The target was Skt5p from Rhizophagus irregularis.

Target sequence: MKRKRTVEDEKLAFEHYEKVANKGYAMGLFNCAFELYQQAANLGHIISQNNLGVMYFNGDGVNKDYGRAFELYHKAANSGYKSAQYNLGNMYEYGKGIDKDINQAIYWYEKSAKQGNQYAQDKLEKLRKNN

Starting minibinder sequence: MMTKEEAEELLEILEKKGRKFRENMEKVDPDSEKGREAWAQLSGGYIVAAEIIKELEEELEEE

The predicted pose of the binder on its target:
Amino acid sequence: MKRKRTVEDEKLAFEHYEKVANKGYAMGLFNCAFELYQQAANLGHIISQNNLGVMYFNGDGVNKDYGRAFELYHKAANSGYKSAQYNLGNMYEYGKGIDKDINQAIYWYEKSAKQGNQYAQDKLEKLRKNN
Amino acid sequence: MMTKEEAEELLEILEKKGRKFRENMEKVDPDSEKGREAWAQLSGGYIVAAEIIKELEEELEEE
């Protein structure tokens, strides 16, 4: 099926988005994305909860706020989203938005790795060598 | 976890906003400085809407 939008239309829009993001028009670019992710996250969309968390983590279109990033990652990670589980593990590993806790980092990295997240697997290998 | 009702509500919102972004992109001169900024905002919104719509449609399997 390709009745509402063609693959070509979506590819073209994506290419323009990447061009503008690379030129540093970040604040204007992220306003629409932030509003959509906030609406979707409020309705329970898990991937949007994670992506809104990334925006708060980086300060993309909003002031950086590790506390809000942690809360959003935690919601998405508890719902089973492997990218959020990795992001949450990373926040525990480095103590961002929460006190550093390597045992919690390992816990969340293990959940993410079980779903095939290679970055989480690499982290676990490094952490296991230090134990 | 989203209910079916919440997912359908979000779909309606995103389809309406995505259509508006696309219509407004047709009114913008992408070669001017102001047009490039407007285009970036509108295309960014369109991309995000399309991605979420695609995922929600896949989750809303036919019964």

All structures and binding outcomes described here came from computation, and none was measured.

## Mutant 1: Q41I

Gln41, in the binder's second helix, rested against the target's Gly28. With Q41I, the modelled interface deteriorated sharply, and no reliable binding pose emerged. Isoleucine is branched near the backbone and lacks glutamine's polar tip, but the contacts did not reveal why that mattered here. The starting design remained the parent sequence.

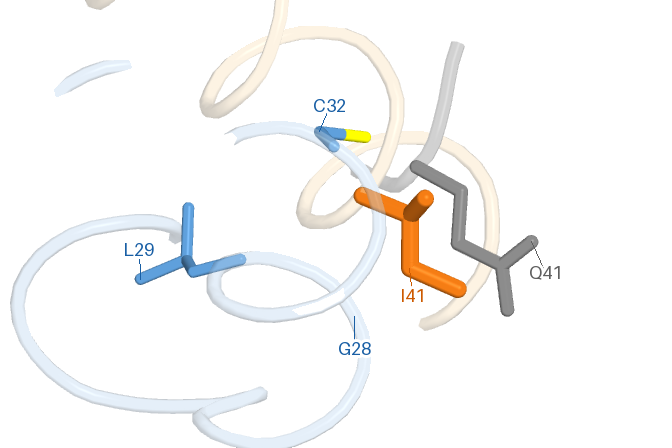
Q41I near target Gly28, Leu29 and Cys32, with the old side chain gray, the new one orange and target residues blue. Dashes in these pictures mark polar contacts in a single prediction; the text follows the consensus of the predictions, so the two can differ.

## Mutant 2: M2Q, Q41V, V48I

The binder's Met2, in the N-terminal loop, lay against target Leu43, Gly44 and His45. In its second helix, Gln41 met target Gly28, and Val48 met Ala33, Leu36 and Tyr37. This mutant scored far below the parent sequence and had no credible pose. Polar glutamine may have suited Leu43 less than methionine did, though no mutation could be blamed individually.

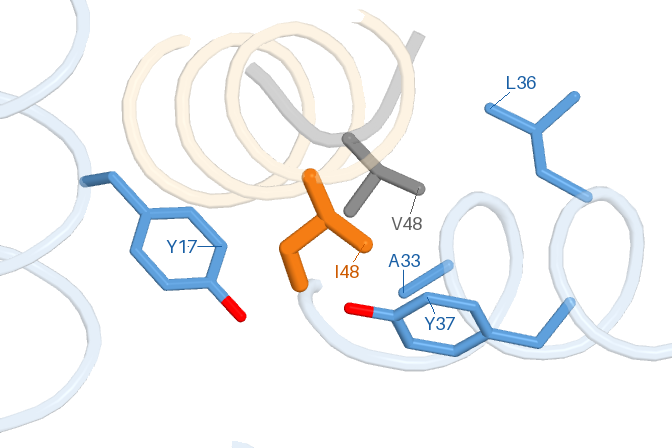
V48I laid onto the parent's pose, with target Tyr17, Ala33, Leu36 and Tyr37.

## Mutant 3: I13S, W39M, G44M

Ile13, in the binder's first helix, grazed target Gln39 and Leu43. In the second, Trp39 packed against target His16, and Gly44 brushed Leu29. The combination was predicted to diminish binding greatly, leaving no dependable pose. Possible causes included losing tryptophan's broad ring and crowding the space that glycine had left open.

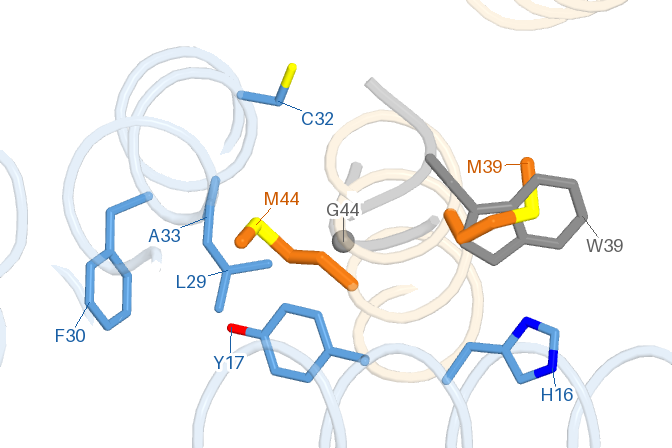
W39M and G44M laid onto the parent's pose, with target His16, Tyr17, Leu29, Phe30, Cys32 and Ala33.

## Mutant 4: F21Y

Phe21, in the binder's first helix, packed against target Cys32 and Leu36. F21Y outperformed the parent sequence in silico and was carried forward. Tyr21 kept those contacts while the pose shifted, and binder Gln41 gained a hydrogen bond to the backbone of target Gly28 and packing against Leu29. No hydrogen bond to the target was noted for the added hydroxyl, so the benefit may have come from the reseating.

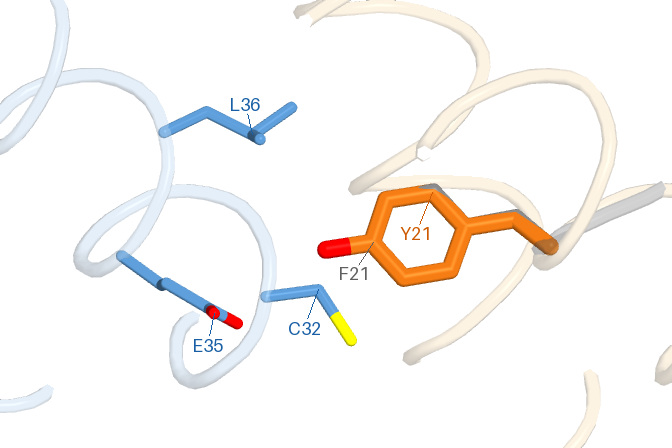
F21Y with the old binder laid onto the new pose, beside target Cys32, Glu35 and Leu36.

## Mutant 5: L10V, V48L

Leu10, in the binder's first helix, contacted target Ala40, Leu43 and His45, while binder Val48 sat against Ala33, Leu36 and Tyr37. The mutant underperformed badly in silico, with no convincing pose. Both mutations preserved hydrophobicity, which suggested that shape mattered too: valine has a shorter reach than leucine, and branches closer to the backbone.

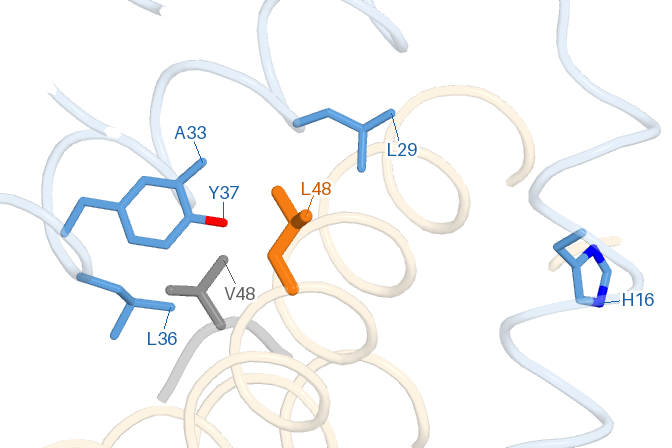
V48L beside target His16, Leu29, Ala33, Leu36 and Tyr37.

## Mutant 6: K54D

Lys54, in the binder's second helix, had no persistent target contact. Reversing its charge left the modelled interface about as good as before, and the parent sequence was retained. Asp54 only skimmed target Arg3 and Arg5, without a salt bridge. Binder Met25, Trp39 and Ala40 gained packing on target Leu12, Lys19 and Tyr25, respectively, while Gln41 lost its hydrogen bond. Position 54 was probably too peripheral for its charge to count for much.

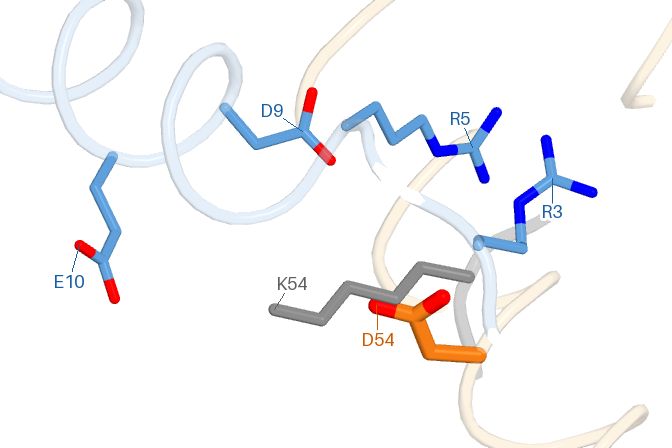
K54D near target Arg3, Arg5, Asp9 and Glu10.

## Mutant 7: E55Q, L56V

Late in the binder's second helix, Glu55 hydrogen-bonded to target His45 and packed against Ile47, while Leu56 also leaned on His45. The pair of mutations was expected to enhance affinity and joined the parent sequence. Gln55 packed against His45 and Ile47 without the hydrogen bond, Val56 still reached His45, and binder Ile52 gained contact with target Ala40. A neutral amide and a smaller neighbor may have let the helix settle better, although their contributions were not separated.

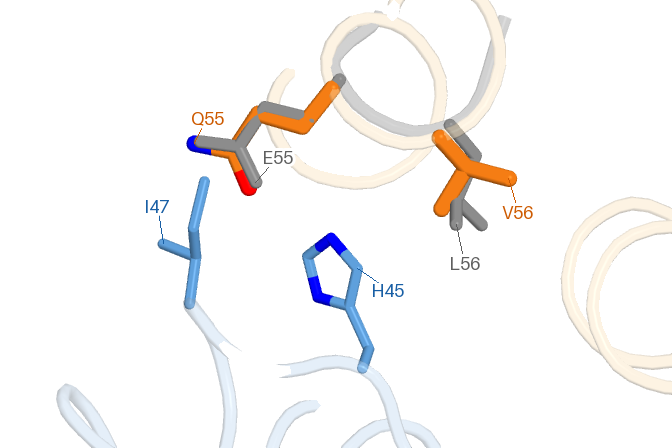
E55Q and L56V with the old binder laid onto the new pose, beside target His45 and Ile47.

## Mutant 8: M2S, R22Q

The binder's Met2 covered target Leu43, Gly44 and His45, and Arg22, in its first helix, lightly touched target Glu10. The modelled interface deteriorated severely, and no pose could be trusted. Serine was probably too short to replace methionine's packing, but removing a positive charge near Glu10 could also have contributed.

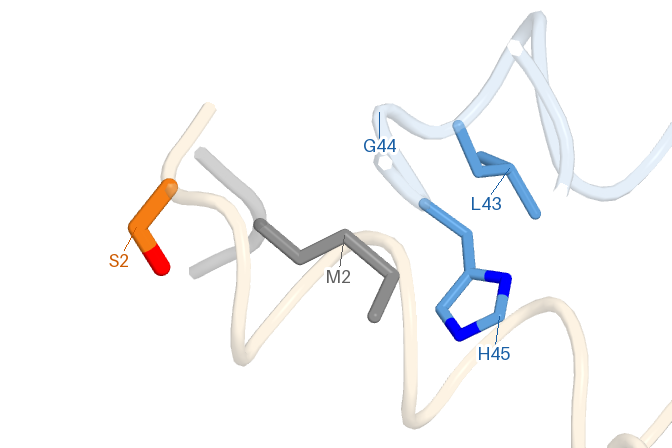
M2S laid onto the parent's pose, with target Leu43, Gly44 and His45.

## Mutant 9: M1S, E6Q

Met1, at the binder's tip, brushed target Gly44, and Glu6, in the first helix, brushed Leu43. The mutant scored above the parent sequence and replaced it. Ser1 lay loosely by target Gly44, Ile46 and Ser79, and Gln6 still just reached Leu43. Binder Gln41 gained packing on target Asn31 but lost its Gly28 hydrogen bond and Leu29 contact. These small changes did not explain the gain, though they suggested that the hydrogen bond was dispensable.

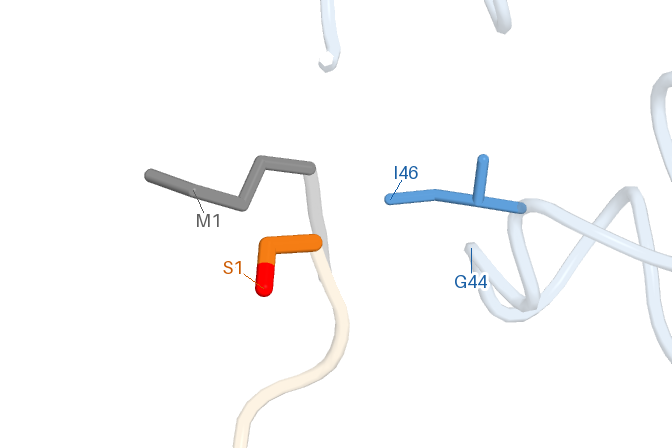
M1S beside target Gly44 and Ile46.

## Mutant 10: M2L, R19V, S43H

Binder Met2 packed against target Leu43, Gly44 and His45. Arg19, in the first helix, grazed target Met1, and Ser43, in the second, hydrogen-bonded to target His16. Together the mutations were expected to reduce affinity and were discarded.

In a shifted pose, Leu2 kept Gly44 and His45 but missed Leu43, Val19 had no lasting contact, and His43 packed against target Glu10 and Phe14. Binder Arg36 gained target Tyr17, while binder Ile47 lost target Ala13. The new packing apparently did not offset the lost contacts and hydrogen bond.

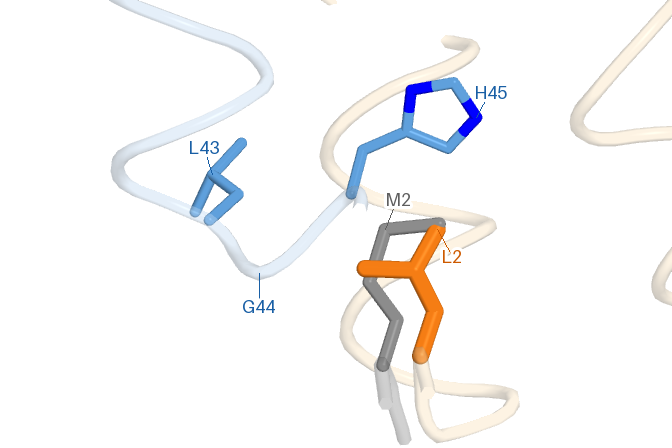
M2L beside target Leu43, Gly44 and His45.

## Mutant 11: L10A, I52F

Binder Leu10 nestled against target Ala40, Leu43 and His45, while Ile52, in the second helix, met target Tyr37 and Ala40. The mutant fell far below the parent sequence in silico and yielded no reliable pose. Alanine could have left a gap near Ala40, and phenylalanine's rigid ring could have fitted poorly beside Tyr37.

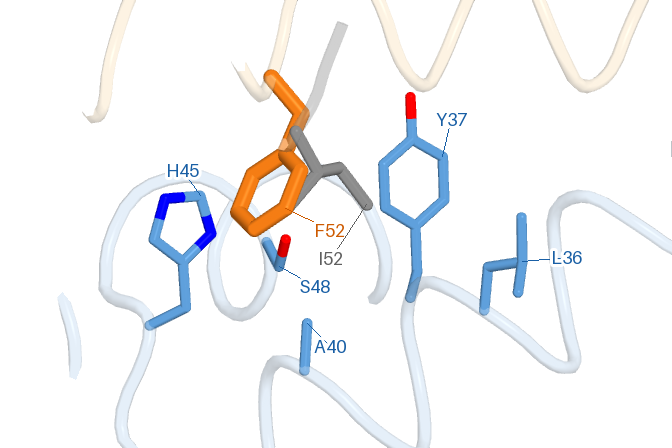
I52F laid onto the parent's pose, with target Leu36, Tyr37, Ala40, His45 and Ser48.

## Mutant 12: I52E

Here only the binder's Ile52, which packed against target Tyr37 and Ala40, was changed. I52E was predicted to diminish binding drastically, and no credible pose remained. The site probably favored isoleucine's compact, nonpolar shape, whereas burying a carboxylate there would mean stripping away its water with little compensation.

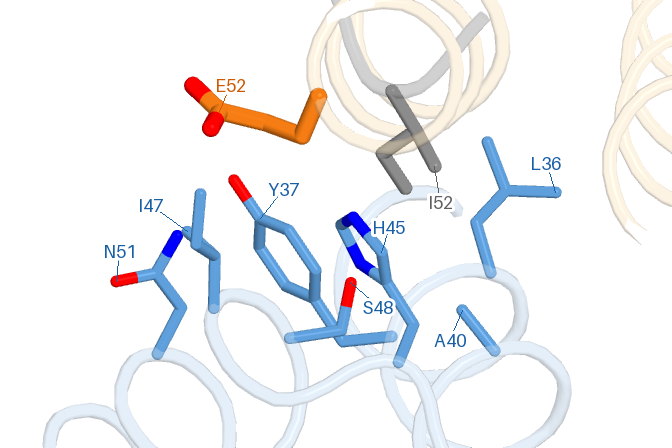
I52E laid onto the parent's pose, with target Leu36, Tyr37, Ala40, His45, Ile47, Ser48 and Asn51.

## Mutant 13: L10F, E37P, A49S

Binder Leu10 contacted target Ala40, Leu43 and His45. In the second helix, Glu37 rested on target Tyr25, and Ala49 skimmed Leu36. The mutant underperformed by a wide margin in silico, without a dependable pose. Phenylalanine may have been a poor fit for leucine's site, but proline can disturb a helix and serine added polarity near Leu36, so the cause stayed uncertain.

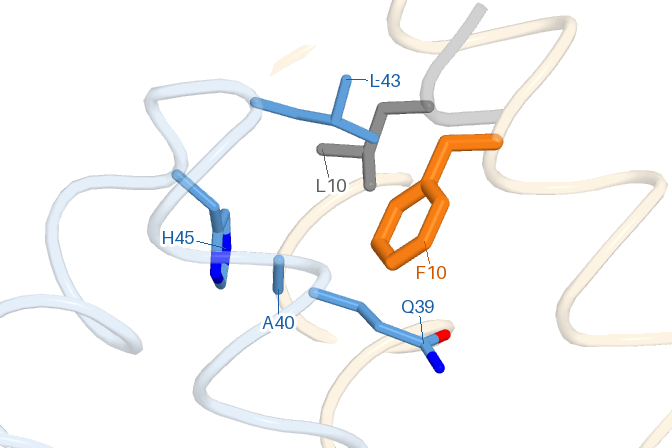
L10F beside target Gln39, Ala40, Leu43 and His45.

## Mutant 14: L42F, I52M

In the binder's second helix, Leu42 lightly touched target Cys32, and Ile52 packed against Tyr37 and Ala40. A large reduction in affinity was predicted, with no convincing pose. Flexible, unbranched methionine may not have reproduced isoleucine's fit, although the bulkier Phe42 could equally have been responsible.

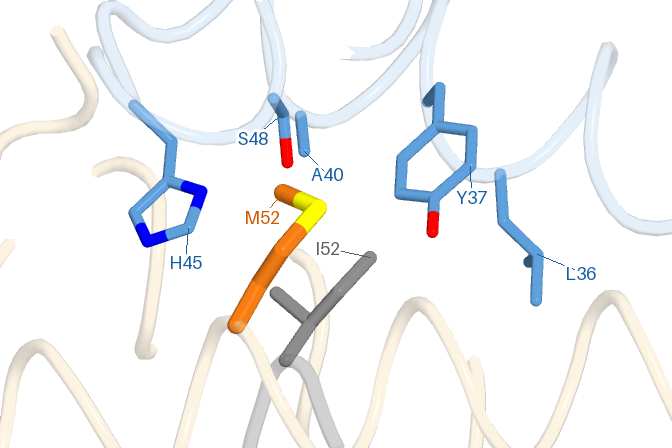
I52M laid onto the parent's pose, with target Leu36, Tyr37, Ala40, His45 and Ser48.

## Mutant 15: G18A, Q41I, V48I

Gly18, in the binder's first helix, brushed target Met1. Binder Gln41 now packed against target Gly28, Asn31 and Cys32, and Val48 against Ala33, Leu36 and Tyr37. The modelled interface improved, and this mutant became the parent sequence.

Ala18 had no stable target contact, Ile41 kept only Gly28, and Ile48 retained valine's partners. The pose shifted, bringing binder Trp39, Tyr46 and Ile47 onto target Ala13, Glu10 and Phe14, respectively. Alanine may have steadied the helix, and Ile48 may have filled its site better. Q41I and V48I had each appeared in a much poorer mutant, Q41I on its own, so their effects probably depended on the surrounding sequence.

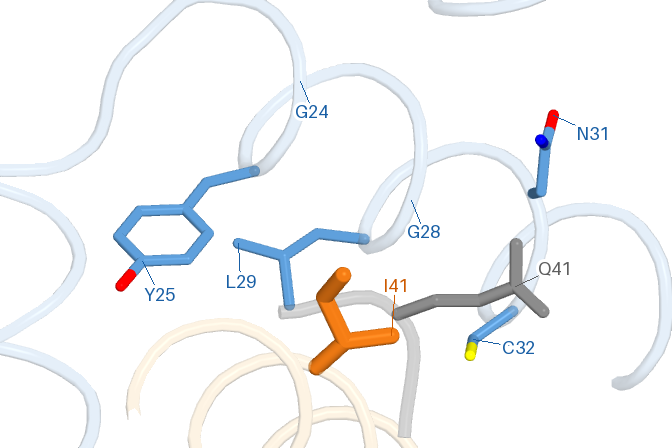
Q41I beside target Gly24, Tyr25, Gly28, Leu29, Asn31 and Cys32.

## Mutant 16: E51A

Glu51, in the binder's second helix, made only glancing contact with target Lys11. E51A scored about level with the parent sequence and was not adopted. Ala51 had no regular contact, suggesting that the nearby opposite charges had contributed little.

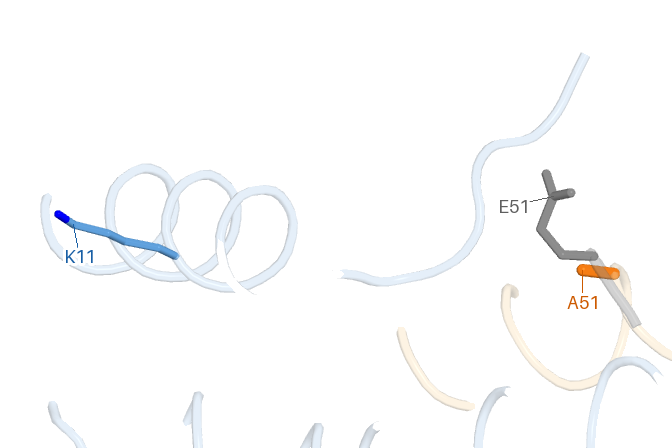
E51A near target Lys11.

## Mutant 17: K4R, V28S

Neither Lys4, in the binder's first helix, nor Val28, in the loop between its helices, touched the target consistently. The mutant scored far below the parent sequence and lacked a trustworthy pose. Interface contacts could not explain this; one possibility was that Val28 helped hold the binder's own fold together.

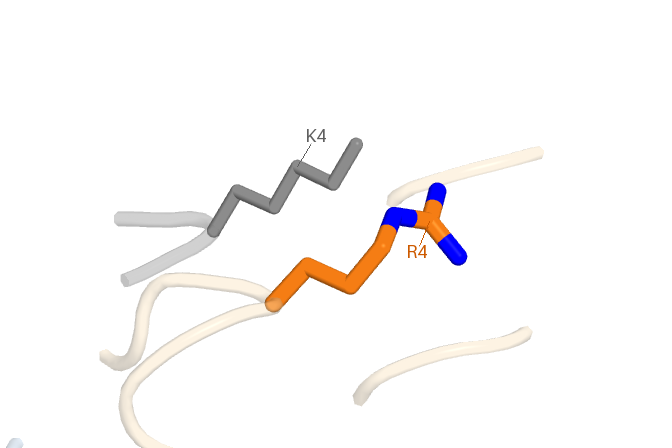
K4R laid onto the parent's pose, with no target residue close enough to be drawn.

## The final design and the target's preferences

Mutant 15 was the best design overall, carrying M1S, E6Q, G18A, F21Y, Q41I, V48I, E55Q and L56V. It far outperformed the start in silico, and its interface was predicted with confidence.

Final sequence: SMTKEQAEELLEILEKKARKYRENMEKVDPDSEKGREAWAILSGGYIIAAEIIKQVEEELEEE

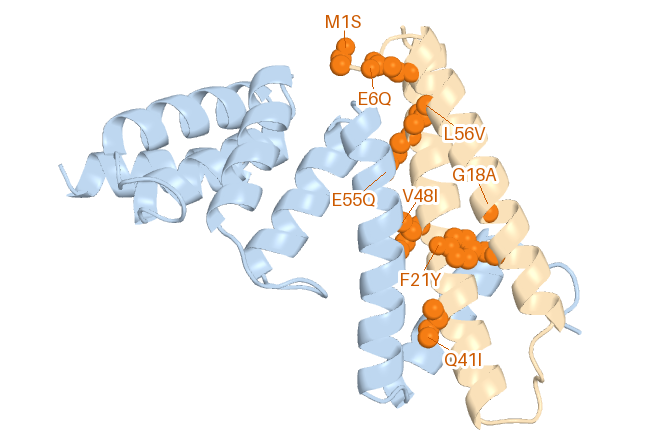
The final complex, with the target pale blue, the binder pale orange and side chains that differ from the start as orange spheres.

The predictions favored hydrophobic packing along the target helix running from Cys32 to Leu43 and the loop at His45. The binder supplied an aromatic Tyr21 against Cys32 and Leu36, branched Ile48 against Ala33, Leu36 and Tyr37, and Ile52 against Leu36, Tyr37, Ala40 and His45. Its Met2 and Leu10 covered target Leu43 and His45, with neutral Gln55 and small Val56 also meeting His45.

On the neighboring surface, binder Trp39, Ala40, Tyr46 and Ile47 packed along the target helix from Glu10 to Tyr17. Positively charged Lys17 and Arg22 formed salt bridges with target Glu35 and Glu10, respectively, though their value was never isolated.

The models argued most directly against a negative charge at binder position 52. Every mutant replacing Met2, Leu10 or Ile52 underperformed, even with another hydrophobic residue, although all but I52E carried additional mutations. Peripheral positions 51 and 54 tolerated the changes tried, while position 41 depended on context. Overall, the predictions favored preserving the shapes of the central nonpolar side chains and making modest changes around them.